Side-chain swaps in a minibinder against RecO

A helical leucine, set among charged residues and close to a methionine, marked the binding site on the DNA repair protein RecO from the Microgenomates group.

Target sequence: MREEHMRTVSTEGIVLKRMNVGEADRFVTIFTRDLGKISALAKGVRKITSSRSAALEPGTHTKLLLSRSHETFIVSQAQVIDAFSRAKETLAGAKQVMQVLEIVDAVMVEEEQQDVFDDVLHILREVDKTHSVRSVVTKTLTTMLQRLGFQDMRDTPYATITEYVEFIAEKKMKSYPYLTVKTSQT

Starting binder, 70 residues: SDDDDDDEEDREGRRILEELKEQLEAGEITADEFERRILRAMREGDVALDIVFEKIDELEDVIEEMRRRQ

The predicted pose of the binder on its target:
């Protein structure tokens, strides 16, 4: 009988956000290579600072071993692949990381199988460069939106990616006053 | 949700940011030192990135204002 063995999945993901649960646990929202955007329970991560805790902070590219029990993903193992630490050496860079995460969270439909994981990684790596180039970030974000099936922004009335994402997601984004990925065209 | 504002780690992070802002407004540290201390607190795990992002508007506005005066 194999009923005692939980199904396990090894994948990689980008942690988008977190929510505290109870006294010691968190749900983390992760955009994964193989499962799309998921929510997973990370038990005990708030009690101590550990490598699992660091690997599950927003804005981290993380190797994951996930267990699934019925409808719930549980983080069994987590290890940092890339924390995008160069971006986080300035407030402007840290803000850009969080702005990208906010966009990704807003546009990813659960269980959507889009081959945009490498696009998101590319965007974050561009933000993480010492000499980040805004036009490259904007181009990659626009390409990602097209691959998700959204209309080319040049064919919309929206001047910025933030405005377009707010329309698509029907959400007001926290990053709107500070995200300027398209404004340089003026 | 219910526990986010009561989390002792997150409360301490917000307190650290408020104290640094008070020091900046009092002229005890420069805008550059203020930014460096926020970033150090993030690297050392004293303040989480999403807590900094929660206040990022306010922090950047204060930095820009103080740099214009220096």
């Amino acid at each position: 009988m194999r009923e005692e063995h939980m199904r396990t999945v090894s994948t990689e993901g980008i942690v988008l956000k977190r929510m505290n649960v109870g006294e010691a646990d968190r749900f983390v929202t992760i955009f994964t290579r193989d499962l799309g955007k998921i929510s997973a329970l990370a038990k005990g991560v708030r009690k101590i600072t550990s490598s699992r805790s660091a690997a599950l902070e927003p804005g981290t590219h993380t190797k994951l071993l996930l267990s699934r029990s019925h409808e719930t993903f549980i983080v069994s193992q987590a290890q940092v692949i890339d924390a995008f630490s160069r971006a986080k050496e300035t407030l402007a860079g840290a803000k850009q990381v969080m702005q990208v995460l906010e966009i990704v969270d807003a546009v990813m439909v659960e269980e959507e199988q889009q081959d945009v994981f490498d696009d998101v990684l590319h965007i974050l790596r561009e933000v993480d460069k010492t000499h980040s180039v805004r036009s490259v970030v904007t181009k990659t974000l626009t390409t990602m939106l097209q691959r998700l099936g959204f209309q080319d922004m040049r064919d919309t009335p929206y001047a910025t990616i933030t405005e377009y994402v707010e329309f698509i997601a029907e959400k007001k984004m926290k990053s709107y006053p500070y995200l300027t990925v398209k404004t340089s065209q003026t | 949700s219910d526990d986010d504002d009561d989390d002792e780690e997150d409360r301490e992070g917000r307190r650290i940011l408020e104290e640094l802002k008070e020091q900046l407004e009092a002229g005890e540290i420069t805008a550059d030192e203020f930014e460096r201390r926020i970033l150090r607190a993030m690297r050392e795990g004293d303040v989480a990135l999403d807590i900094v992002f929660e206040k990022i508007d306010e922090l950047e506005d204060v930095i820009e204002e103080m740099r214009r005066r220096q």

That leucine, target L91, met helices 2 and 3 of the binder. All structures and effects on binding were computed by a model, and none was measured. Each design was built on the running best, initially the starting binder, and swaps were carried forward only where stated.

1. Helix 1 received E to P at position 9 and D to L at position 10. E9 had grazed target R26, and D10 had formed a salt bridge with target R18. The variant behaved as a compromised binder in prediction. Neither new residue held a contact and the binder shifted, perhaps because proline disturbed the helix or the charge pair was lost.

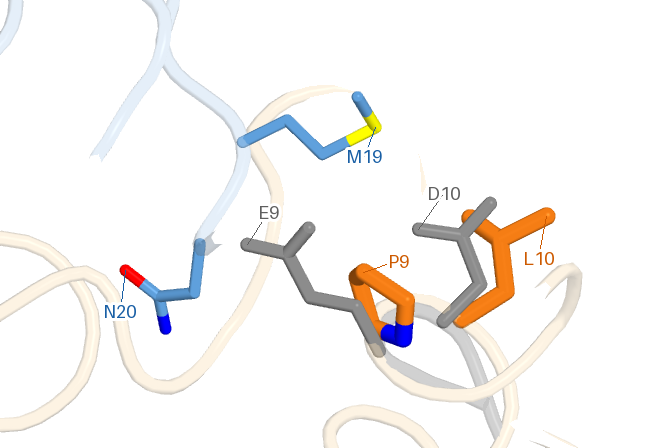
E to P at position 9 and D to L at position 10, with the old binder laid onto the new pose, old side chains gray, new ones orange and target M19 and N20 blue. Only one of the repeated predictions is pictured each time, with dashes for its possible hydrogen bonds; the discussion ignores those that don't recur across predictions.

2. Helix 3 received F to W at position 53 and E to F at position 60. F53 had rested on target K95, M98 and S175, and E60 had paired with K95. With these swaps, the binder was predicted to bind more loosely. W53 traded target S175 for Q99 and K174, while F60 reached L91 and A92 without the salt bridge. The larger rings may have fitted poorly.

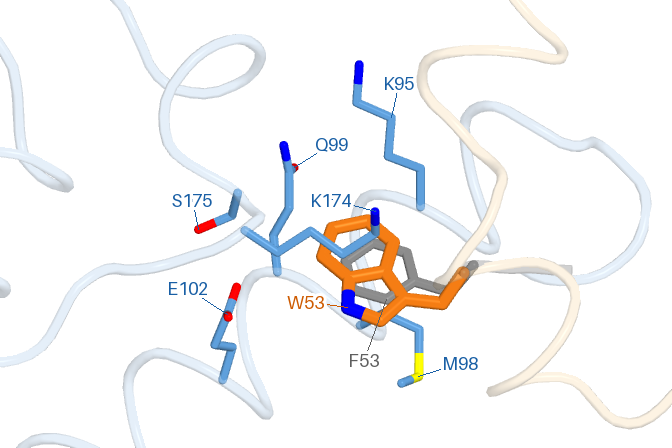
F to W at position 53, with target K95, M98, Q99 and K174.

3. D to E at position 10 accompanied L to N at position 39. D10 had paired with target R18, and L39, in helix 2, had covered target E89, T90 and L91. Binding was expected to be weaker than the running best's. E10 turned to target N20 and R26, while N39 hydrogen-bonded to the E89 backbone but left L91, possibly sacrificing nonpolar burial.

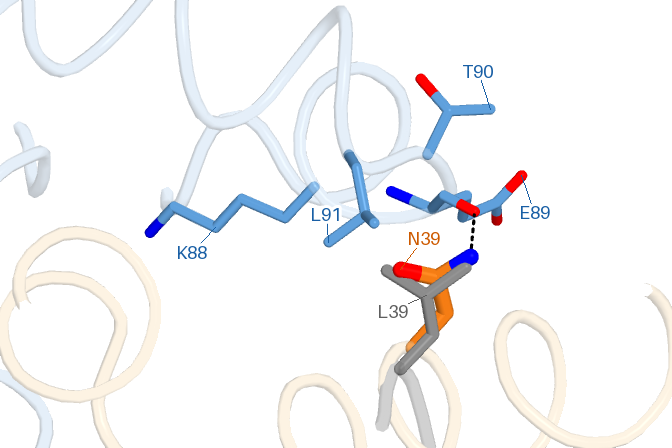
L to N at position 39, with target E89, T90 and L91.

4. Helix 3 received E to I at position 54 and D to E at position 57. Of the original pair, only D57 had a steady partner, target Y178. The swaps weakened predicted binding. Neither replacement engaged the target, so losing Y178 may have contributed.

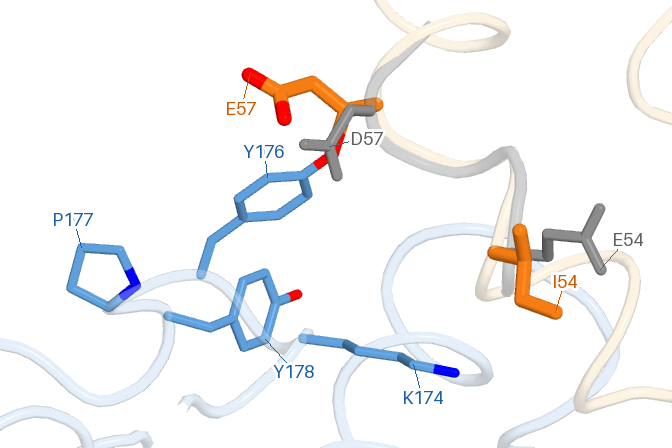
E to I at position 54 and D to E at position 57, with target K174 and Y178.

5. D to E at position 10 was combined with E to W at position 35. D10 had paired with target R18, while E35, in helix 2, had lain against target L91 and hydrogen-bonded to its backbone. The modelled variant was a severely compromised binder. It had no reliable placement, plausibly because tryptophan could not replace glutamate as a hydrogen-bond acceptor.

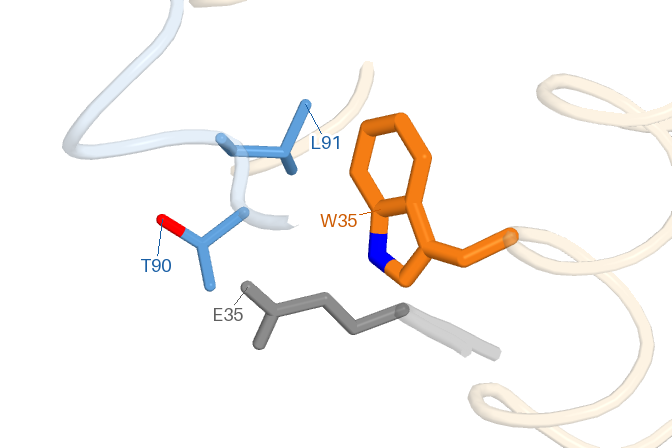
E to W at position 35, with target T90 and L91.

6. E to F at position 35 and L to Q at position 49 replaced residues touching target L91 and M98, respectively. The binder was then predicted to bind far more loosely. Its position was uncertain. Loss of the E35 hydrogen bond was again a possible cause, although Q49 could have contributed.

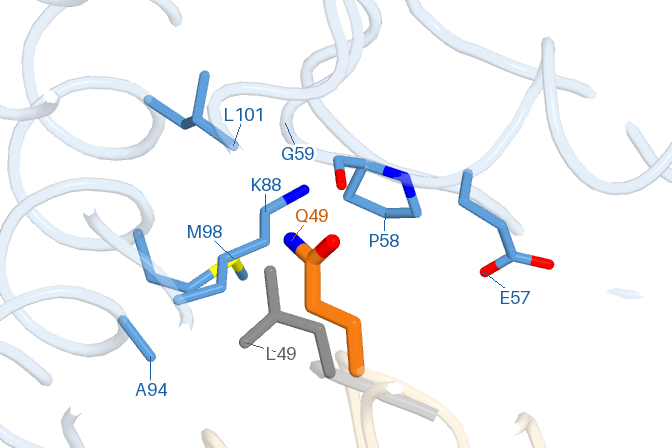
L to Q at position 49, with the variant laid onto the earlier pose near target P58, A94 and M98.

7. Helix 3 received L to N at position 49 and F to L at position 53. Both old residues had touched target M98, and F53 also K95 and S175. Binding was expected to be stronger, and this design became the running best. Both replacements kept M98, and L53 also met target K174 and S175. The binder shifted, bringing its M42 to target M98 and R18 while its D7 and D10 lost their salt bridges. A smaller residue at position 53 may have allowed better seating.

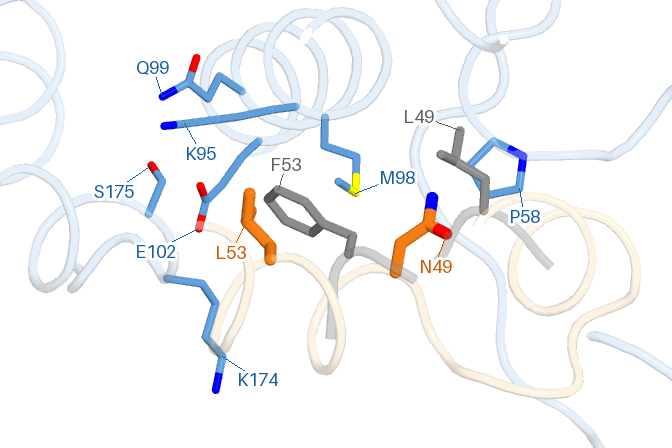
L to N at position 49 and F to L at position 53, with target M98, K174 and S175.

8. E to F at position 35 accompanied E to V at position 54. E35 had contacted target T90 and L91, and the E54 backbone had hydrogen-bonded to target Y178. The swaps greatly weakened predicted binding. No dependable complex emerged, again suggesting that an aromatic ring was a poor substitute for E35.

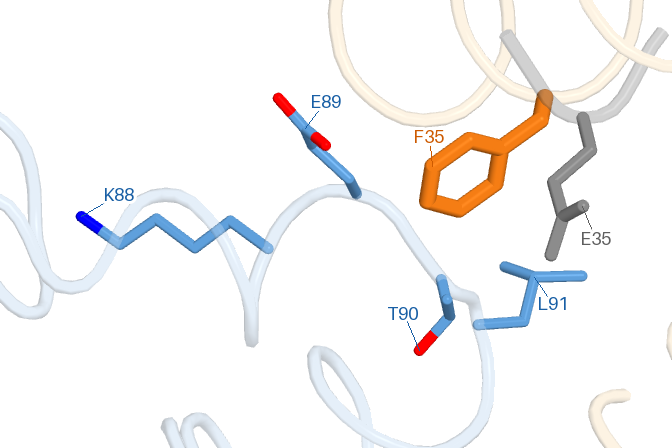
E to F at position 35, with target E89, T90 and L91.

9. G to Q at position 45 was combined with E to I at position 54. G45, in a loop, had brushed target R18 and R26, and E54 had bonded to target Y178. The variant behaved as a much poorer binder in the model. Q45 engaged both arginines, but the binder moved and positions 54 and 57 lost Y178. The loop may have needed glycine's flexibility.

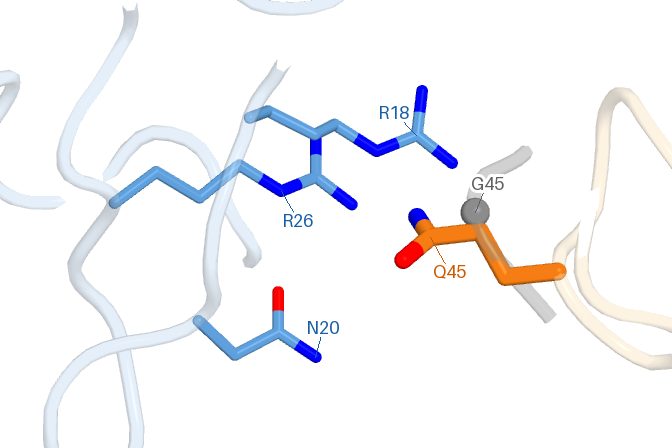
G to Q at position 45, with target R18, N20 and R26.

10. The swaps were L to V at position 39 and I to Q at position 56. Both old residues had leaned on target L91, and I56 also on K95. Once changed, the binder was predicted to hold the target far more loosely. It could not be placed reliably, perhaps because shorter valine and polar glutamine covered L91 poorly.

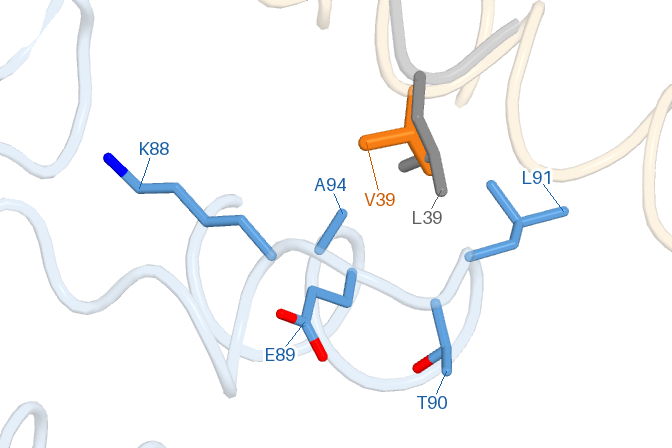
L to V at position 39, with target E89, T90 and L91.

11. Helix 3 received N to L at position 49 and K to R at position 55. N49 had touched target M98, and K55 had skimmed target Y178. Expected binding was far weaker than the running best's. L49 kept M98 and R55 had no stable partner, while neighbouring residues lost target K174, S175 and Y178. This suggested that N49 helped position the helix, though its effect was not isolated.

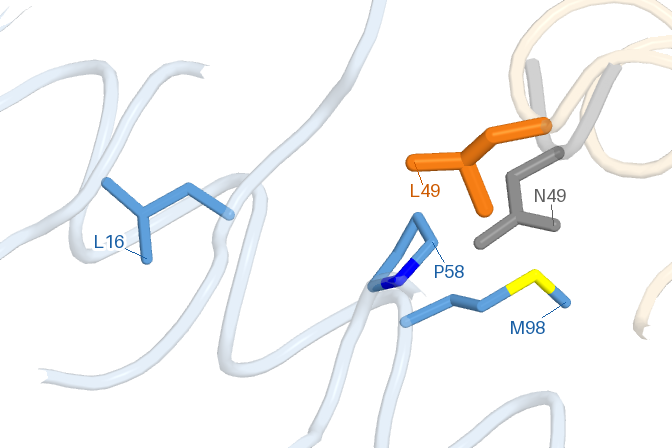
N to L at position 49, with target L16, P58 and M98.

12. M to K at position 42 accompanied E to K at position 54. M42 had rested on target M98, and the old residues' backbones had bonded to target R18 and Y178, respectively. The swaps sharply weakened computed binding. No clear binding mode remained, possibly because added positive charge suited this lysine- and arginine-rich site badly.

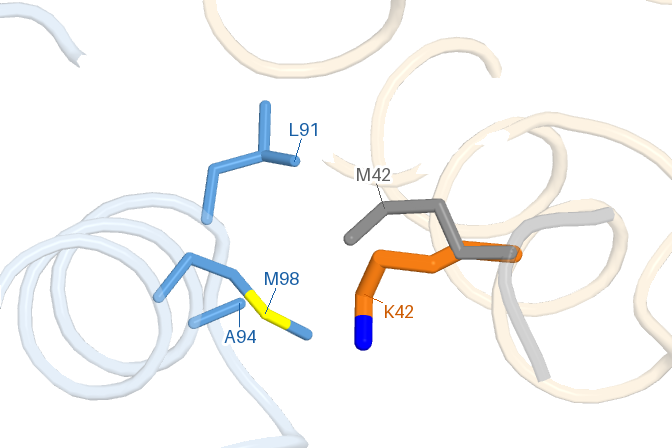
M to K at position 42, with target L91, A94 and M98.

13. The swaps were E to D at position 44 and I to V at position 56. E44 had grazed target R18 and R26, and I56 had lain on target L91 and K95. The modelled variant was roughly equivalent to the running best, which was retained. Both replacements kept those contacts, and binder L59 and E60 reached L91, perhaps compensating for the smaller valine.

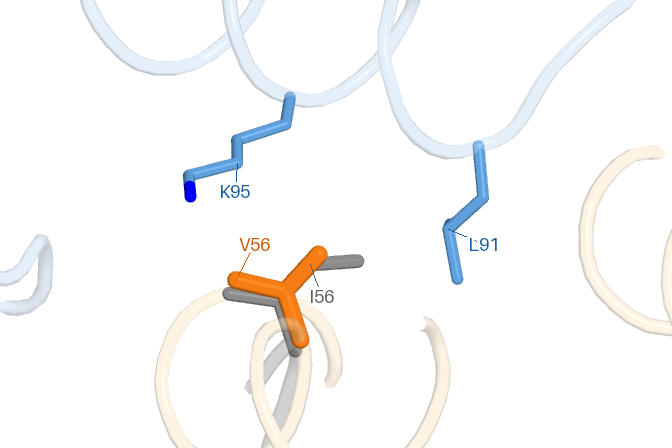
I to V at position 56, with target L91 and K95.

14. Helix 3 received L to A at position 53 and E to D at position 60. L53 had spanned target M98, K174 and S175, and E60 had paired with target K95. The resulting binder was predicted to bind much more loosely. D60 kept the salt bridge, but A53 reached only M98, suggesting that alanine underfilled the space.

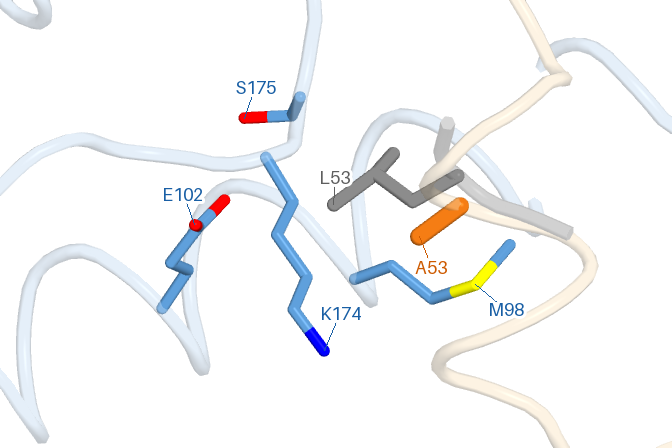
L to A at position 53, with target M98, K174 and S175.

15. G to E at position 45 accompanied D to V at position 57. G45 had lightly touched target R18 and R26, while D57 had paired with target K95 and contacted Y178. Binding was expected to fall far below the running best's. Neither replacement held a contact, although binder D46 paired with both arginines. The lost K95 salt bridge or a stiffer loop could have been responsible.

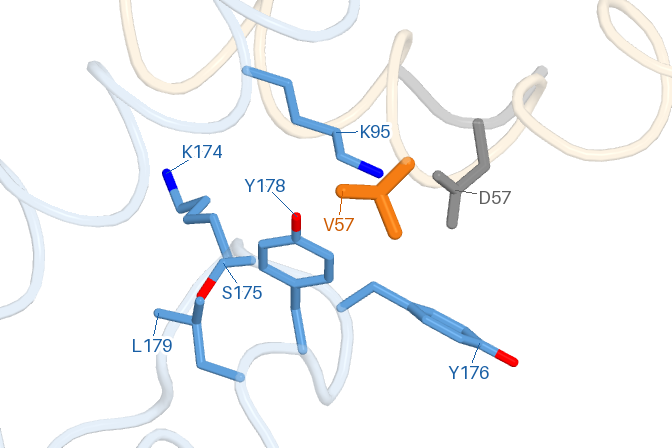
D to V at position 57, with target K95 and Y178.

16. The swaps were L to Y at position 53 and D to W at position 57. L53 had met target M98, K174 and S175, and D57 had met target K95 and Y178. Together they greatly weakened predicted binding. Y53 retained only M98, hydrogen-bonding to its backbone, and W57 scarcely reached K95. Excess bulk and the missing salt bridge were both plausible causes.

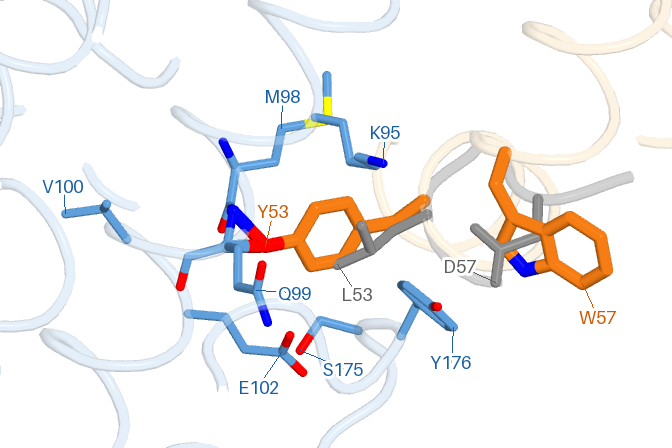
L to Y at position 53 and D to W at position 57, with target K95, M98 and S175.

17. E to L at position 25 accompanied E to M at position 60. E25, in helix 1, had no lasting target contact, and E60 had paired with target K95. The variant behaved as an improved binder in prediction and became the running best. M60 gave up the salt bridge and settled on target L91 and A92, probably extending the nonpolar interface. L25 stayed off the target, so contacts could not explain any contribution from it.

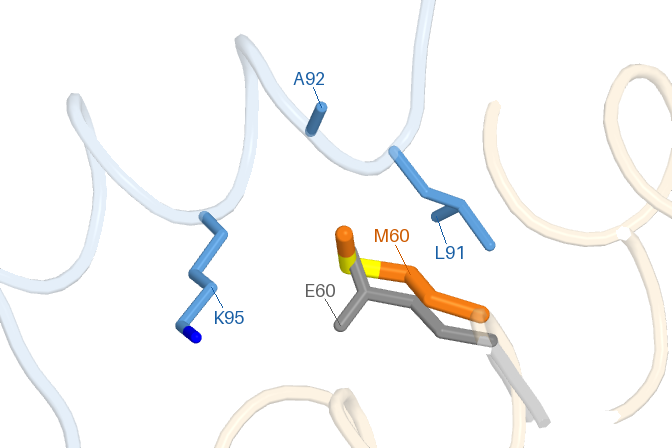
E to M at position 60, with target L91, A92 and K95.

18. Helix 3 received D to Y at position 50 and E to H at position 54. D50 had rested against target K174, which E54 had only brushed. With these swaps, the binder was predicted to bind far more loosely. Y50 kept K174, H54 grazed K174 and Y178, and binder E9 lost its packing against target N20. These small changes did not explain so large a loss.

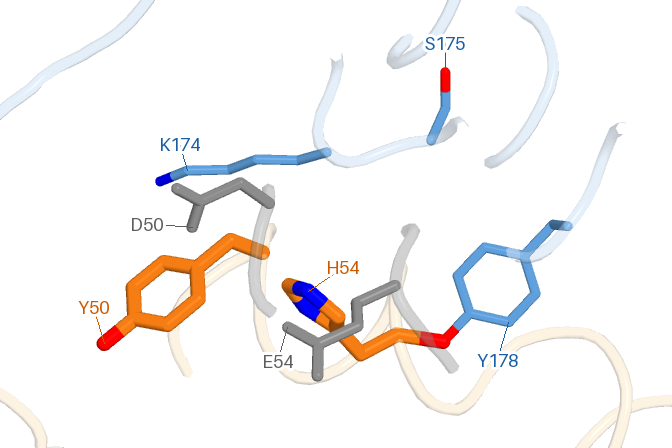
D to Y at position 50 and E to H at position 54, with target K174, S175 and Y178.

Design 17 was the best overall, with a confidently modelled interface and far better predicted binding than the start. It carried E to L at position 25, L to N at position 49, F to L at position 53 and E to M at position 60.

Final binder: SDDDDDDEEDREGRRILEELKEQLLAGEITADEFERRILRAMREGDVANDIVLEKIDELMDVIEEMRRRQ

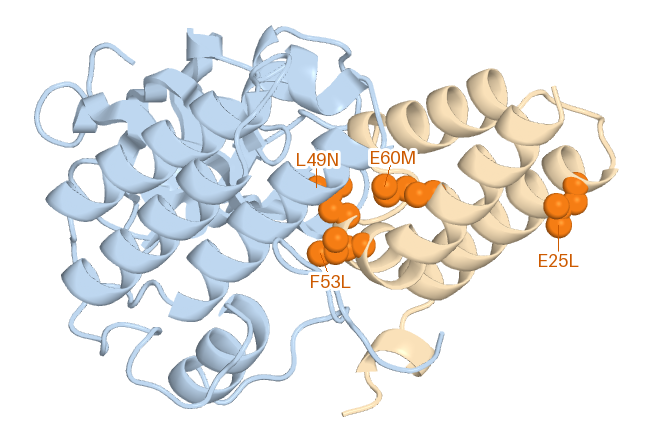
The final complex, with the target pale blue, the binder pale orange and side chains that differ from the start as orange spheres.

The predictions favored aliphatic cover for target L91 from binder I38, L39, I56 and M60, with valine apparently tolerated at position 56, and a glutamate at position 35 to hydrogen-bond to the L91 backbone. Around target M98 they favored methionine at position 42, asparagine at 49 and a medium-sized leucine at 53. At the edges, binder D57 paired with target K95, D50 lay against target K174, and the backbone just before binder G45 bonded to target R18 and R26.

The predictions argued against aromatics at position 35, shorter or polar residues at 39, lysine at 42, alanine or large rings at 53, and replacement of G45, E54 or D57. Because every design changed two positions together, these preferences for individual residues remained inferences.